Side-chain replacements in a minibinder against arsenate reductase

The target was bacterial arsenate reductase: MAKITIYHKPTCSTCREAIGLLKDSGESFTAINYYEQPFDKKRLKALLNKAGLSPKDVLRTKEDVYKELGLAKKTLTDDELIELMVKHPDLIQRPLVEKGDEAILARPAESIKKLL

The starting minibinder was: SEDAMIDNIIEEAVESEKRKLREELGSDSPLMSKLIDNVTVDDMDEGVMETFLRNKGYSDDMIKRTMKRFEKKLQ

A model of the two together, with the target as the first chain:
């Protein structure tokens, strides 16, 4: 049985809702707070590839760090975006959820049901 | 102005969410305390905002206007 892992930010309401759905499902899962246990480049890149998502698909543009880095005025490669996301977790859209060979961005939170 | 009033309502919702999170998650660690203190509209979804507004007893019209401005802030 493939284990579910949810990468979340504890204060994010969508993350809390998704965890609630996992708990209600009875499925075994691991919750990783990626501010506490940070992504590295390899893991984040692999997770996004599994989900069929580009770094731009999960780039948060409303955060202070996005403005501070001037990202609206830059053209960045996928690898450059991943490096910035690893350094600045606020740039990463959440929650990201994986089960075996599948992964999704559970936004809205109810989309997590696709893995159940 | 109406925009200023709506922005104040949204700010109150954010502060309400911070208080709720302090109660539910605690502030036992510096990391968690910092995450809670830095909560913004981007940590809230539409359901949380709408529930706050409904619980405060705002009219349907005010809720609709506030939700429209809230969604614009998320863009």
């Amino acid at each position: 049985m493939a284990k579910i892992t949810i990468y979340h930010k504890p204060t994010c309401s969508t993350c809390r809702e998704a965890i609630g759905l996992l708990k209600d499902s009875g499925e075994s899962f691991t919750a990783i707070n990626y501010y506490e246990q940070p992504f590295d480049k390899k893991r984040l890149k692999a997770l996004l590839n599994k989900a069929g998502l580009s770094p731009k698909d999960v780039l948060r543009t409303k955060e202070d760090v996005y403005k501070e880095l001037g990202l609206a005025k830059k053209t960045l490669t996928d690898d450059e975006l991943i490096e910035l996301m690893v350094k600045h977790p606020d740039l990463i859209q959440r929650p990201l959820v994986e089960k075996g060979d599948e992964a999704i961005l559970a936004r809205p939170a109810e989309s997590i049901k696709k893995l159940l | 102005s109406e925009d200023a009033m709506i922005d104040n309502i949204i700010e109150e919702a954010v502060e309400s969410e911070k208080r709720k999170l302090r109660e539910e998650l605690g502030s036992d660690s510096p990391l968690m305390s910092k995450l809670i203190d830095n909560v913004t509209v981007d940590d809230m979804d539409e359901g949380v905002m709408e529930t706050f507004l409904r619980n405060k007893g705002y009219s349907d019209d005010m809720i609709k206007r506030t939700m429209k401005r809230f969604e614009k802030k998320l863009q």

All structures and binding effects described here were computed, not measured.

The first mutant combined L21F, D42V and D43S. Binder L21 lay against target T11 and R16, D42 paired with target R60, and D43 formed salt bridges with target K9 and R94 while hydrogen bonding to S13. Computed binding was far weaker. No reliable bound arrangement emerged. Losing the carboxylates was a plausible cause, though the replacements were not separated, and the start remained the working design.

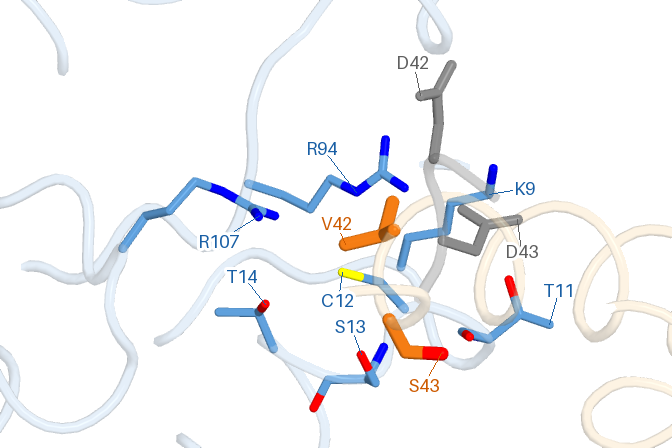
D43S and D42V laid onto the earlier pose, with old side chains gray, new ones orange, and target residues, including K9, S13 and R94, blue. These views use one predicted model apiece and draw its polar contacts as dashes; some don't hold up in repeat predictions, and the text doesn't count them.

S27G, M49L and M62F replaced binder residues with no lasting target contact. The mutant was likely a poorer binder than the working design. The new residues made no lasting contact either, so the interface did not explain the loss.

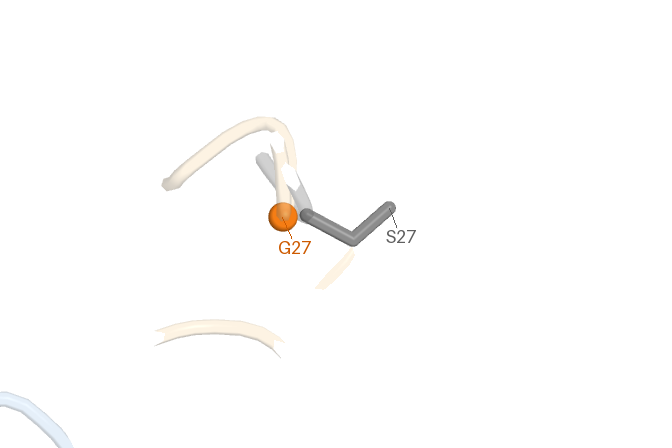
S27G, with no target residue near enough to show.

L25E changed a helix 1 leucine that rested on target P10. With it, the binder was predicted to bind worse. The glutamate left P10 for a salt bridge with target R16, apparently a poor trade for nonpolar packing.

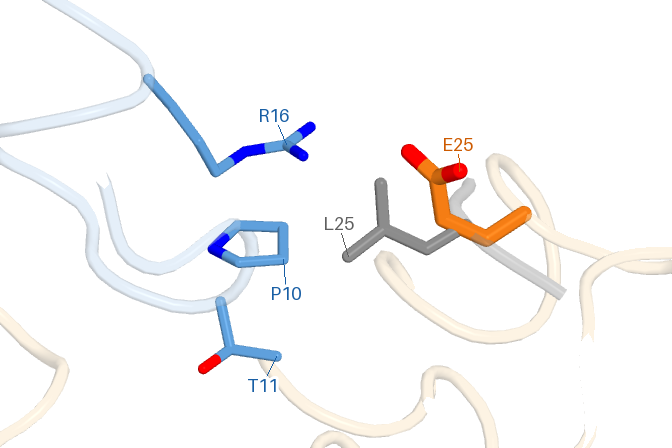
L25E with target P10, T11 and R16.

L25S put a small polar residue at the same contact with target P10. The calculation gave much weaker binding. Serine had no persistent contact, and although binder L35 reached P10 in both position 25 mutants, that seemingly could not substitute for L25.

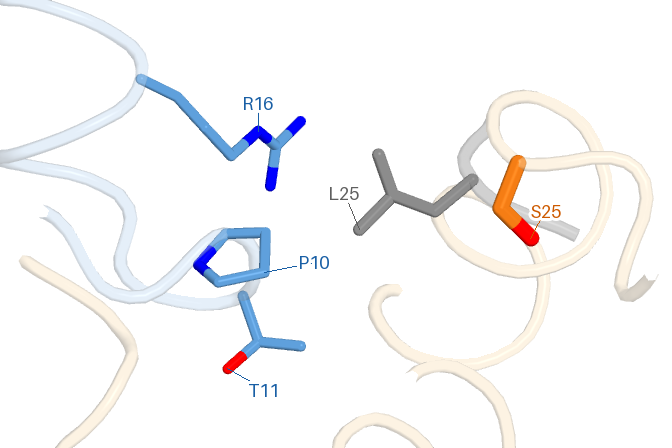
L25S with target P10, T11 and R16.

Q75L altered the binder's terminal residue, which had a backbone hydrogen bond with target K62. It was likely on par with the working design. The bond survived, suggesting it did not need the glutamine side chain.

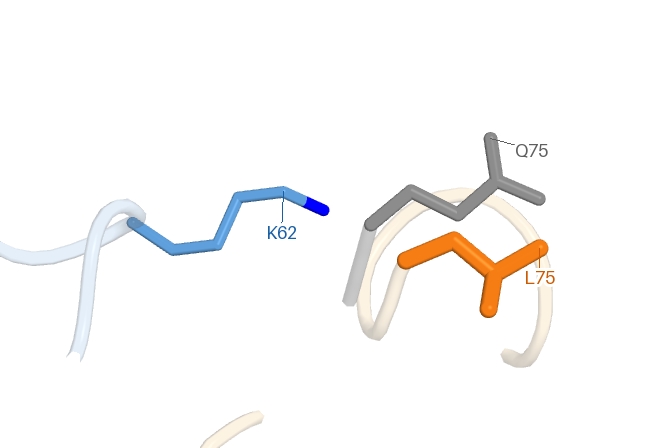
Q75L beside target K62.

L35R replaced a helix 2 leucine that leaned on target Y35. The binder was then expected to bind far worse. It could not be placed on the target with confidence, probably because a long, charged side chain did not suit this nonpolar patch.

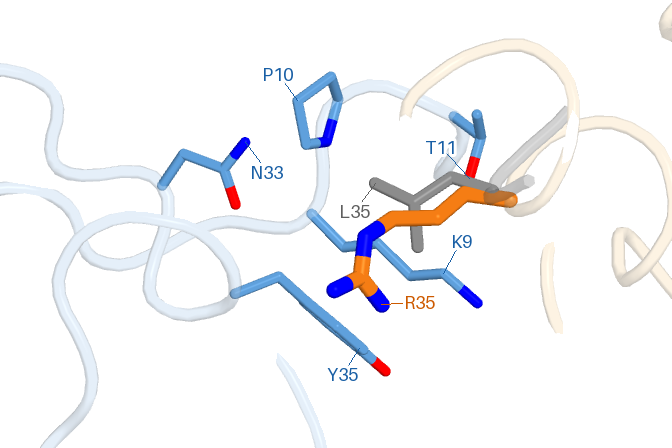
L35R near target K9, P10 and Y35.

L35F, D45E and L74Q came together. In the binder, L35 touched target Y35, loop residue D45 hydrogen bonded to target S13, and L74 grazed target K62. Modelled binding was far weaker. Without a dependable complex, no single replacement could be blamed.

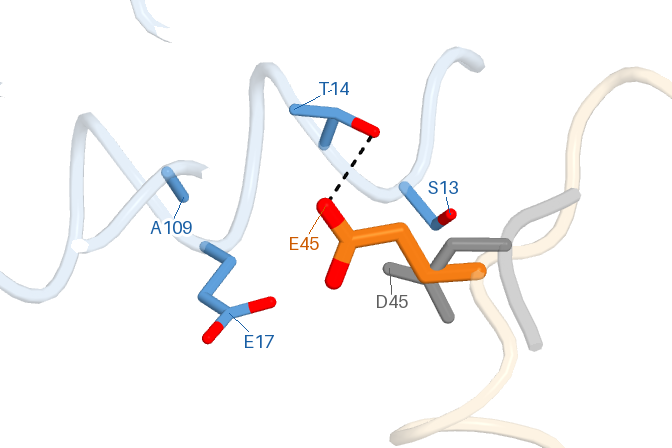
D45E with target S13, T14 and E17.

Q75E added negative charge at the terminal residue bonded to target K62. This was likely as good a binder as the working design. The backbone hydrogen bond remained, and no salt bridge formed despite the nearby lysine.

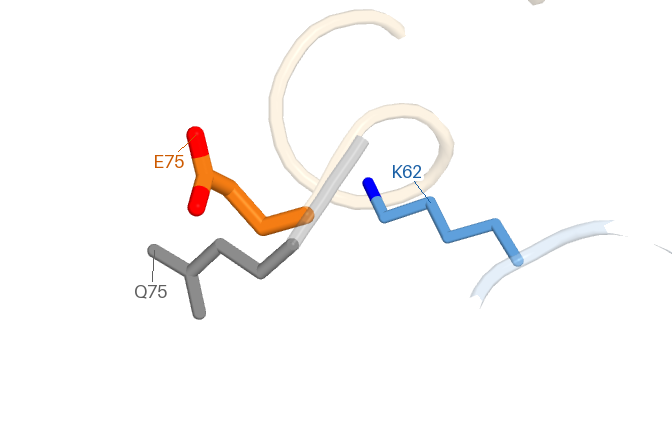
Q75E beside target K62.

L74Q alone changed the helix 4 leucine that brushed target K62. The binder was predicted to bind about equally well. Glutamine made similarly marginal contact, which pointed to L35F, D45E or both as the trouble in the earlier triple mutant.

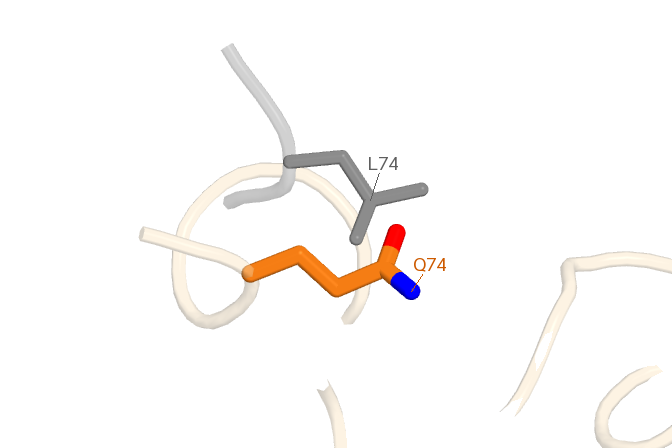
L74Q, with no target residue near enough to show.

E24Y, M32L and V48A changed binder residues that respectively paired with target R16, lay on P10 and skimmed S13. Computed binding fell sharply. L32 and A48 kept similar contacts, but Y24 had no partner, binder L21 left R16, and binder D45 lost its hydrogen bonds to S13. Those losses may have added up.

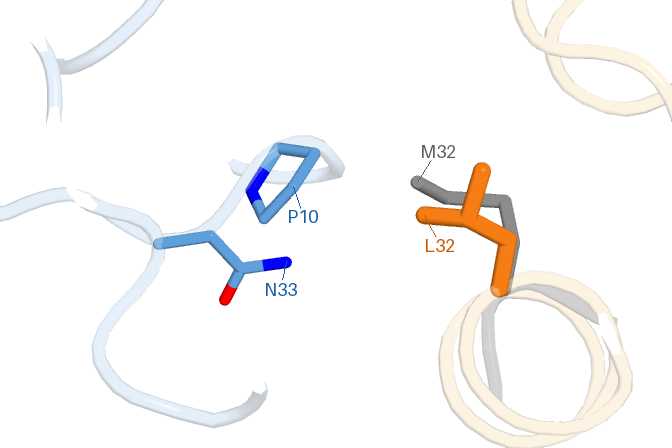
M32L with target P10 and N33.

M44Y replaced a loop methionine that only just reached target S13. The result was likely a far poorer binder. Tyrosine added no contact, while binder D42 lost its salt bridge to target R60 and binder D45 lost a hydrogen bond to S13. The ring may have distorted the loop.

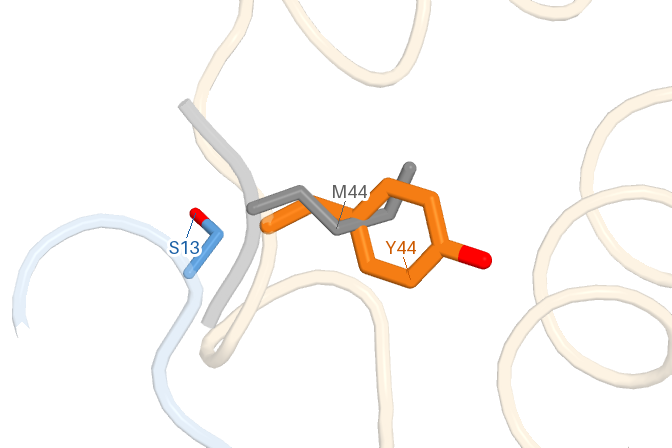
M44Y beside target S13.

E24R, K72L and Q75R were combined. Binder E24 paired with target R16, K72 had no regular partner, and Q75 bonded to target K62. The mutant was expected to bind about as well as the working design. However, it sat differently, with R24 bridging to target E68 and R75 free, so it did not show that arginine suited the original site.

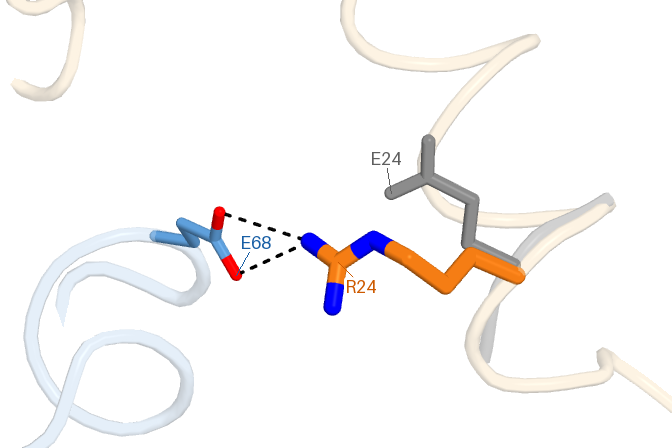
E24R and target E68, with the old binder laid onto the new pose.

L31Y, L35F and K73D followed. Binder L31 and L35 shared target Y35, L31 also touched target E36, and K73 grazed target K62. Predicted binding was weaker. Y31 hydrogen bonded to target N33, F35 spread over target K9, P10 and Y35, and D73 made a backbone hydrogen bond with K62. Yet position 31 left Y35 and binder L25 left P10, so the larger rings may have displaced useful packing.

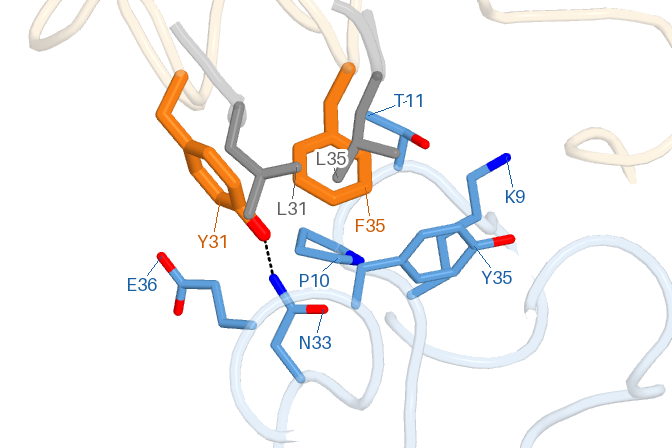
L35F and L31Y with target P10, N33, Y35 and E36.

D43F removed the loop aspartate that engaged target K9, R94 and S13. This was likely a much poorer binder than the working design. Phenylalanine found no stable contact, although binder D42 took up R94. The site appeared to need a carboxylate at position 43, between the basic side chains.

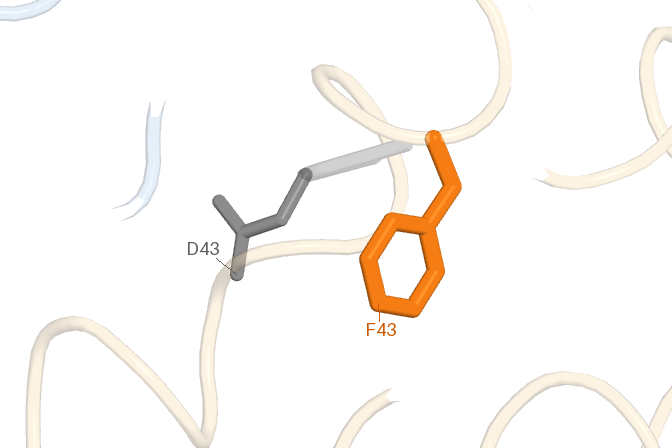
D43F, with the old binder laid onto the new pose.

E24R, L31D and V39S changed the binder's contacts with target R16, the Y35 and E36 pair, and T11, respectively. With these, the binder was predicted to bind far worse. S39 still touched T11, but R24 sat near the positive R16, D31 disengaged, and binder L25 lost target P10. Repulsion and lost packing probably both contributed.

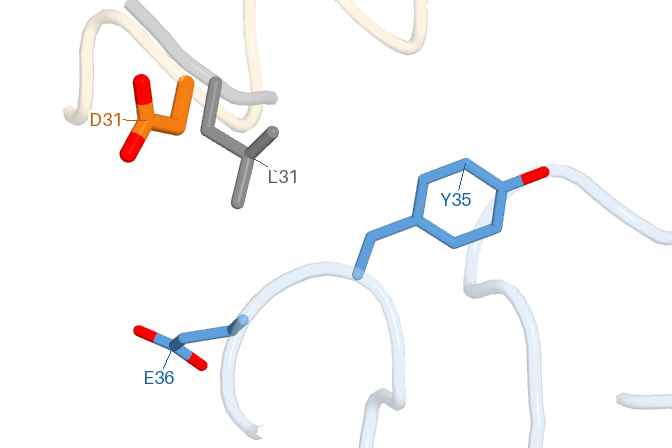
L31D with target Y35 and E36.

D45N neutralized a loop aspartate that hydrogen bonded to target S13 but lay near target E17. Computed binding was tighter. Asparagine rested against S13 and hydrogen bonded to that glutamate, so an amide of similar size apparently turned repulsion into attraction. This mutant became the working design.

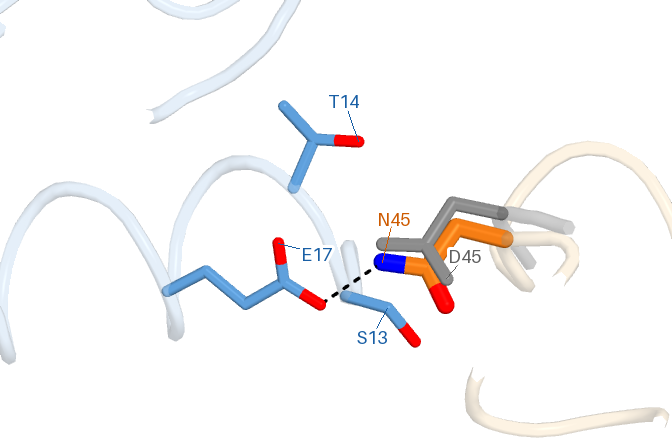
D45N with target S13, T14 and E17.

D42S replaced an aspartate that sat near target E63 and, in this working design, no longer paired with target R60. The mutant was likely a better binder. S42 made a backbone hydrogen bond with R60 and a hydrogen bond to E63, while binder D43 gained one to target T11. Relief of repulsion was again the probable reason, and D42S was kept.

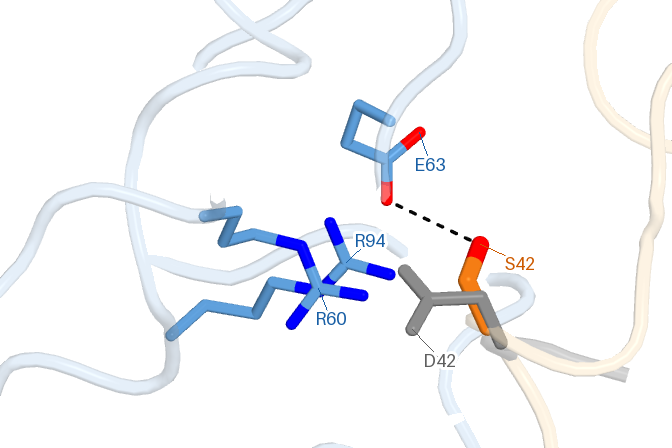
D42S with target R60, E63 and R94.

L35I reshaped the leucine that now touched both target P10 and Y35. The binder was expected to bind worse. Isoleucine kept Y35 but exchanged P10 for target T11, and target R16 switched from binder E17 to binder E24. Branching closer to the backbone probably fitted the patch less well, and leucine stayed.

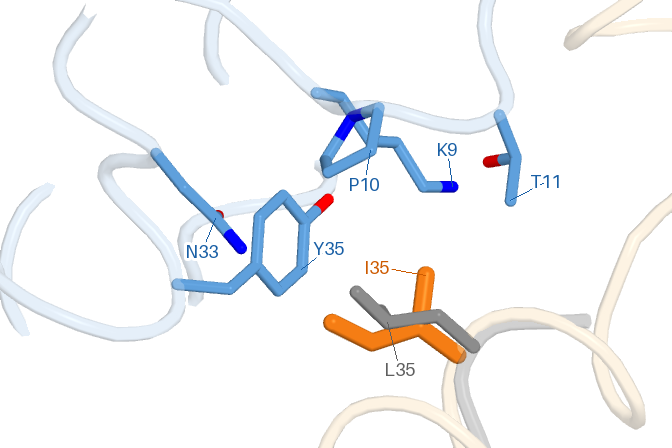
L35I with target P10, T11 and Y35.

V41Y, S42L and G47K were made together. Binder V41 and G47 had no consistent contacts, while S42 bonded to target R60 and E63. Modelled binding was tighter. L42 kept the backbone bond with R60 and lay against target K62 and E63. From helix 3, K47 formed salt bridges with target E17 and E110, while Y41 stayed unengaged. Charge pairing and added packing may both have helped, though neither was isolated. All three replacements were kept.

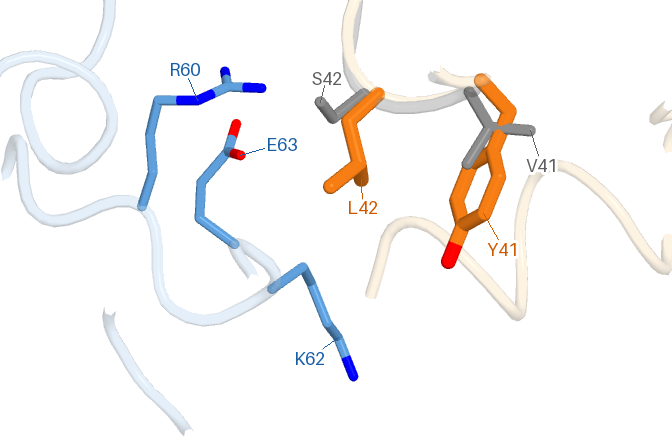
S42L and V41Y with target R60, K62 and E63.

The best design overall carried V41Y, D42L, D45N and G47K, and was predicted to bind far better than the start, with a confidently modelled interface: SEDAMIDNIIEEAVESEKRKLREELGSDSPLMSKLIDNVTYLDMNEKVMETFLRNKGYSDDMIKRTMKRFEKKLQ

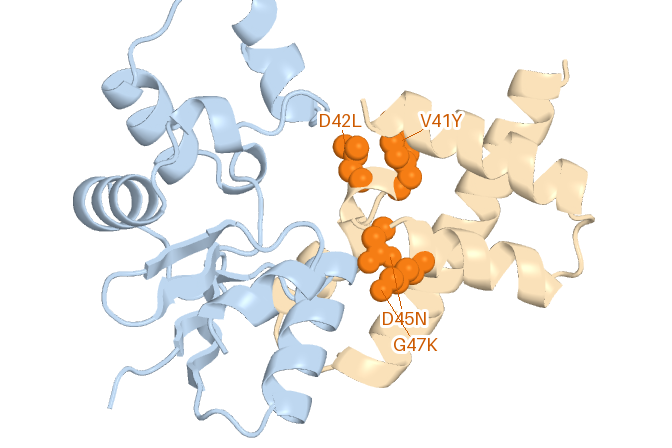
The whole final complex, with the target pale blue, the binder pale orange, and side chains that differ from the start as orange spheres.

The predictions favored a binder anchored by D43, with its carboxylate between target K9 and R94 and its backbone bonded to target S13. Alongside it, nonpolar binder residues L21, L25, L31, M32, L35 and V39 covered target P10, T11 and Y35, and binder E24 paired with target R16. Leucine beat every alternative tried at 25 and 35. Near the target's glutamates, the predictions preferred an uncharged residue at binder position 42, asparagine at 45 and, on evidence from a combined mutant, lysine at 47.

They disfavored acids at binder positions 42 and 45, loss of D43, polar or charged replacements in the leucine patch, and tyrosine at 44. Replacements at binder positions 74 and 75 were tolerated on their own but brought no predicted gain.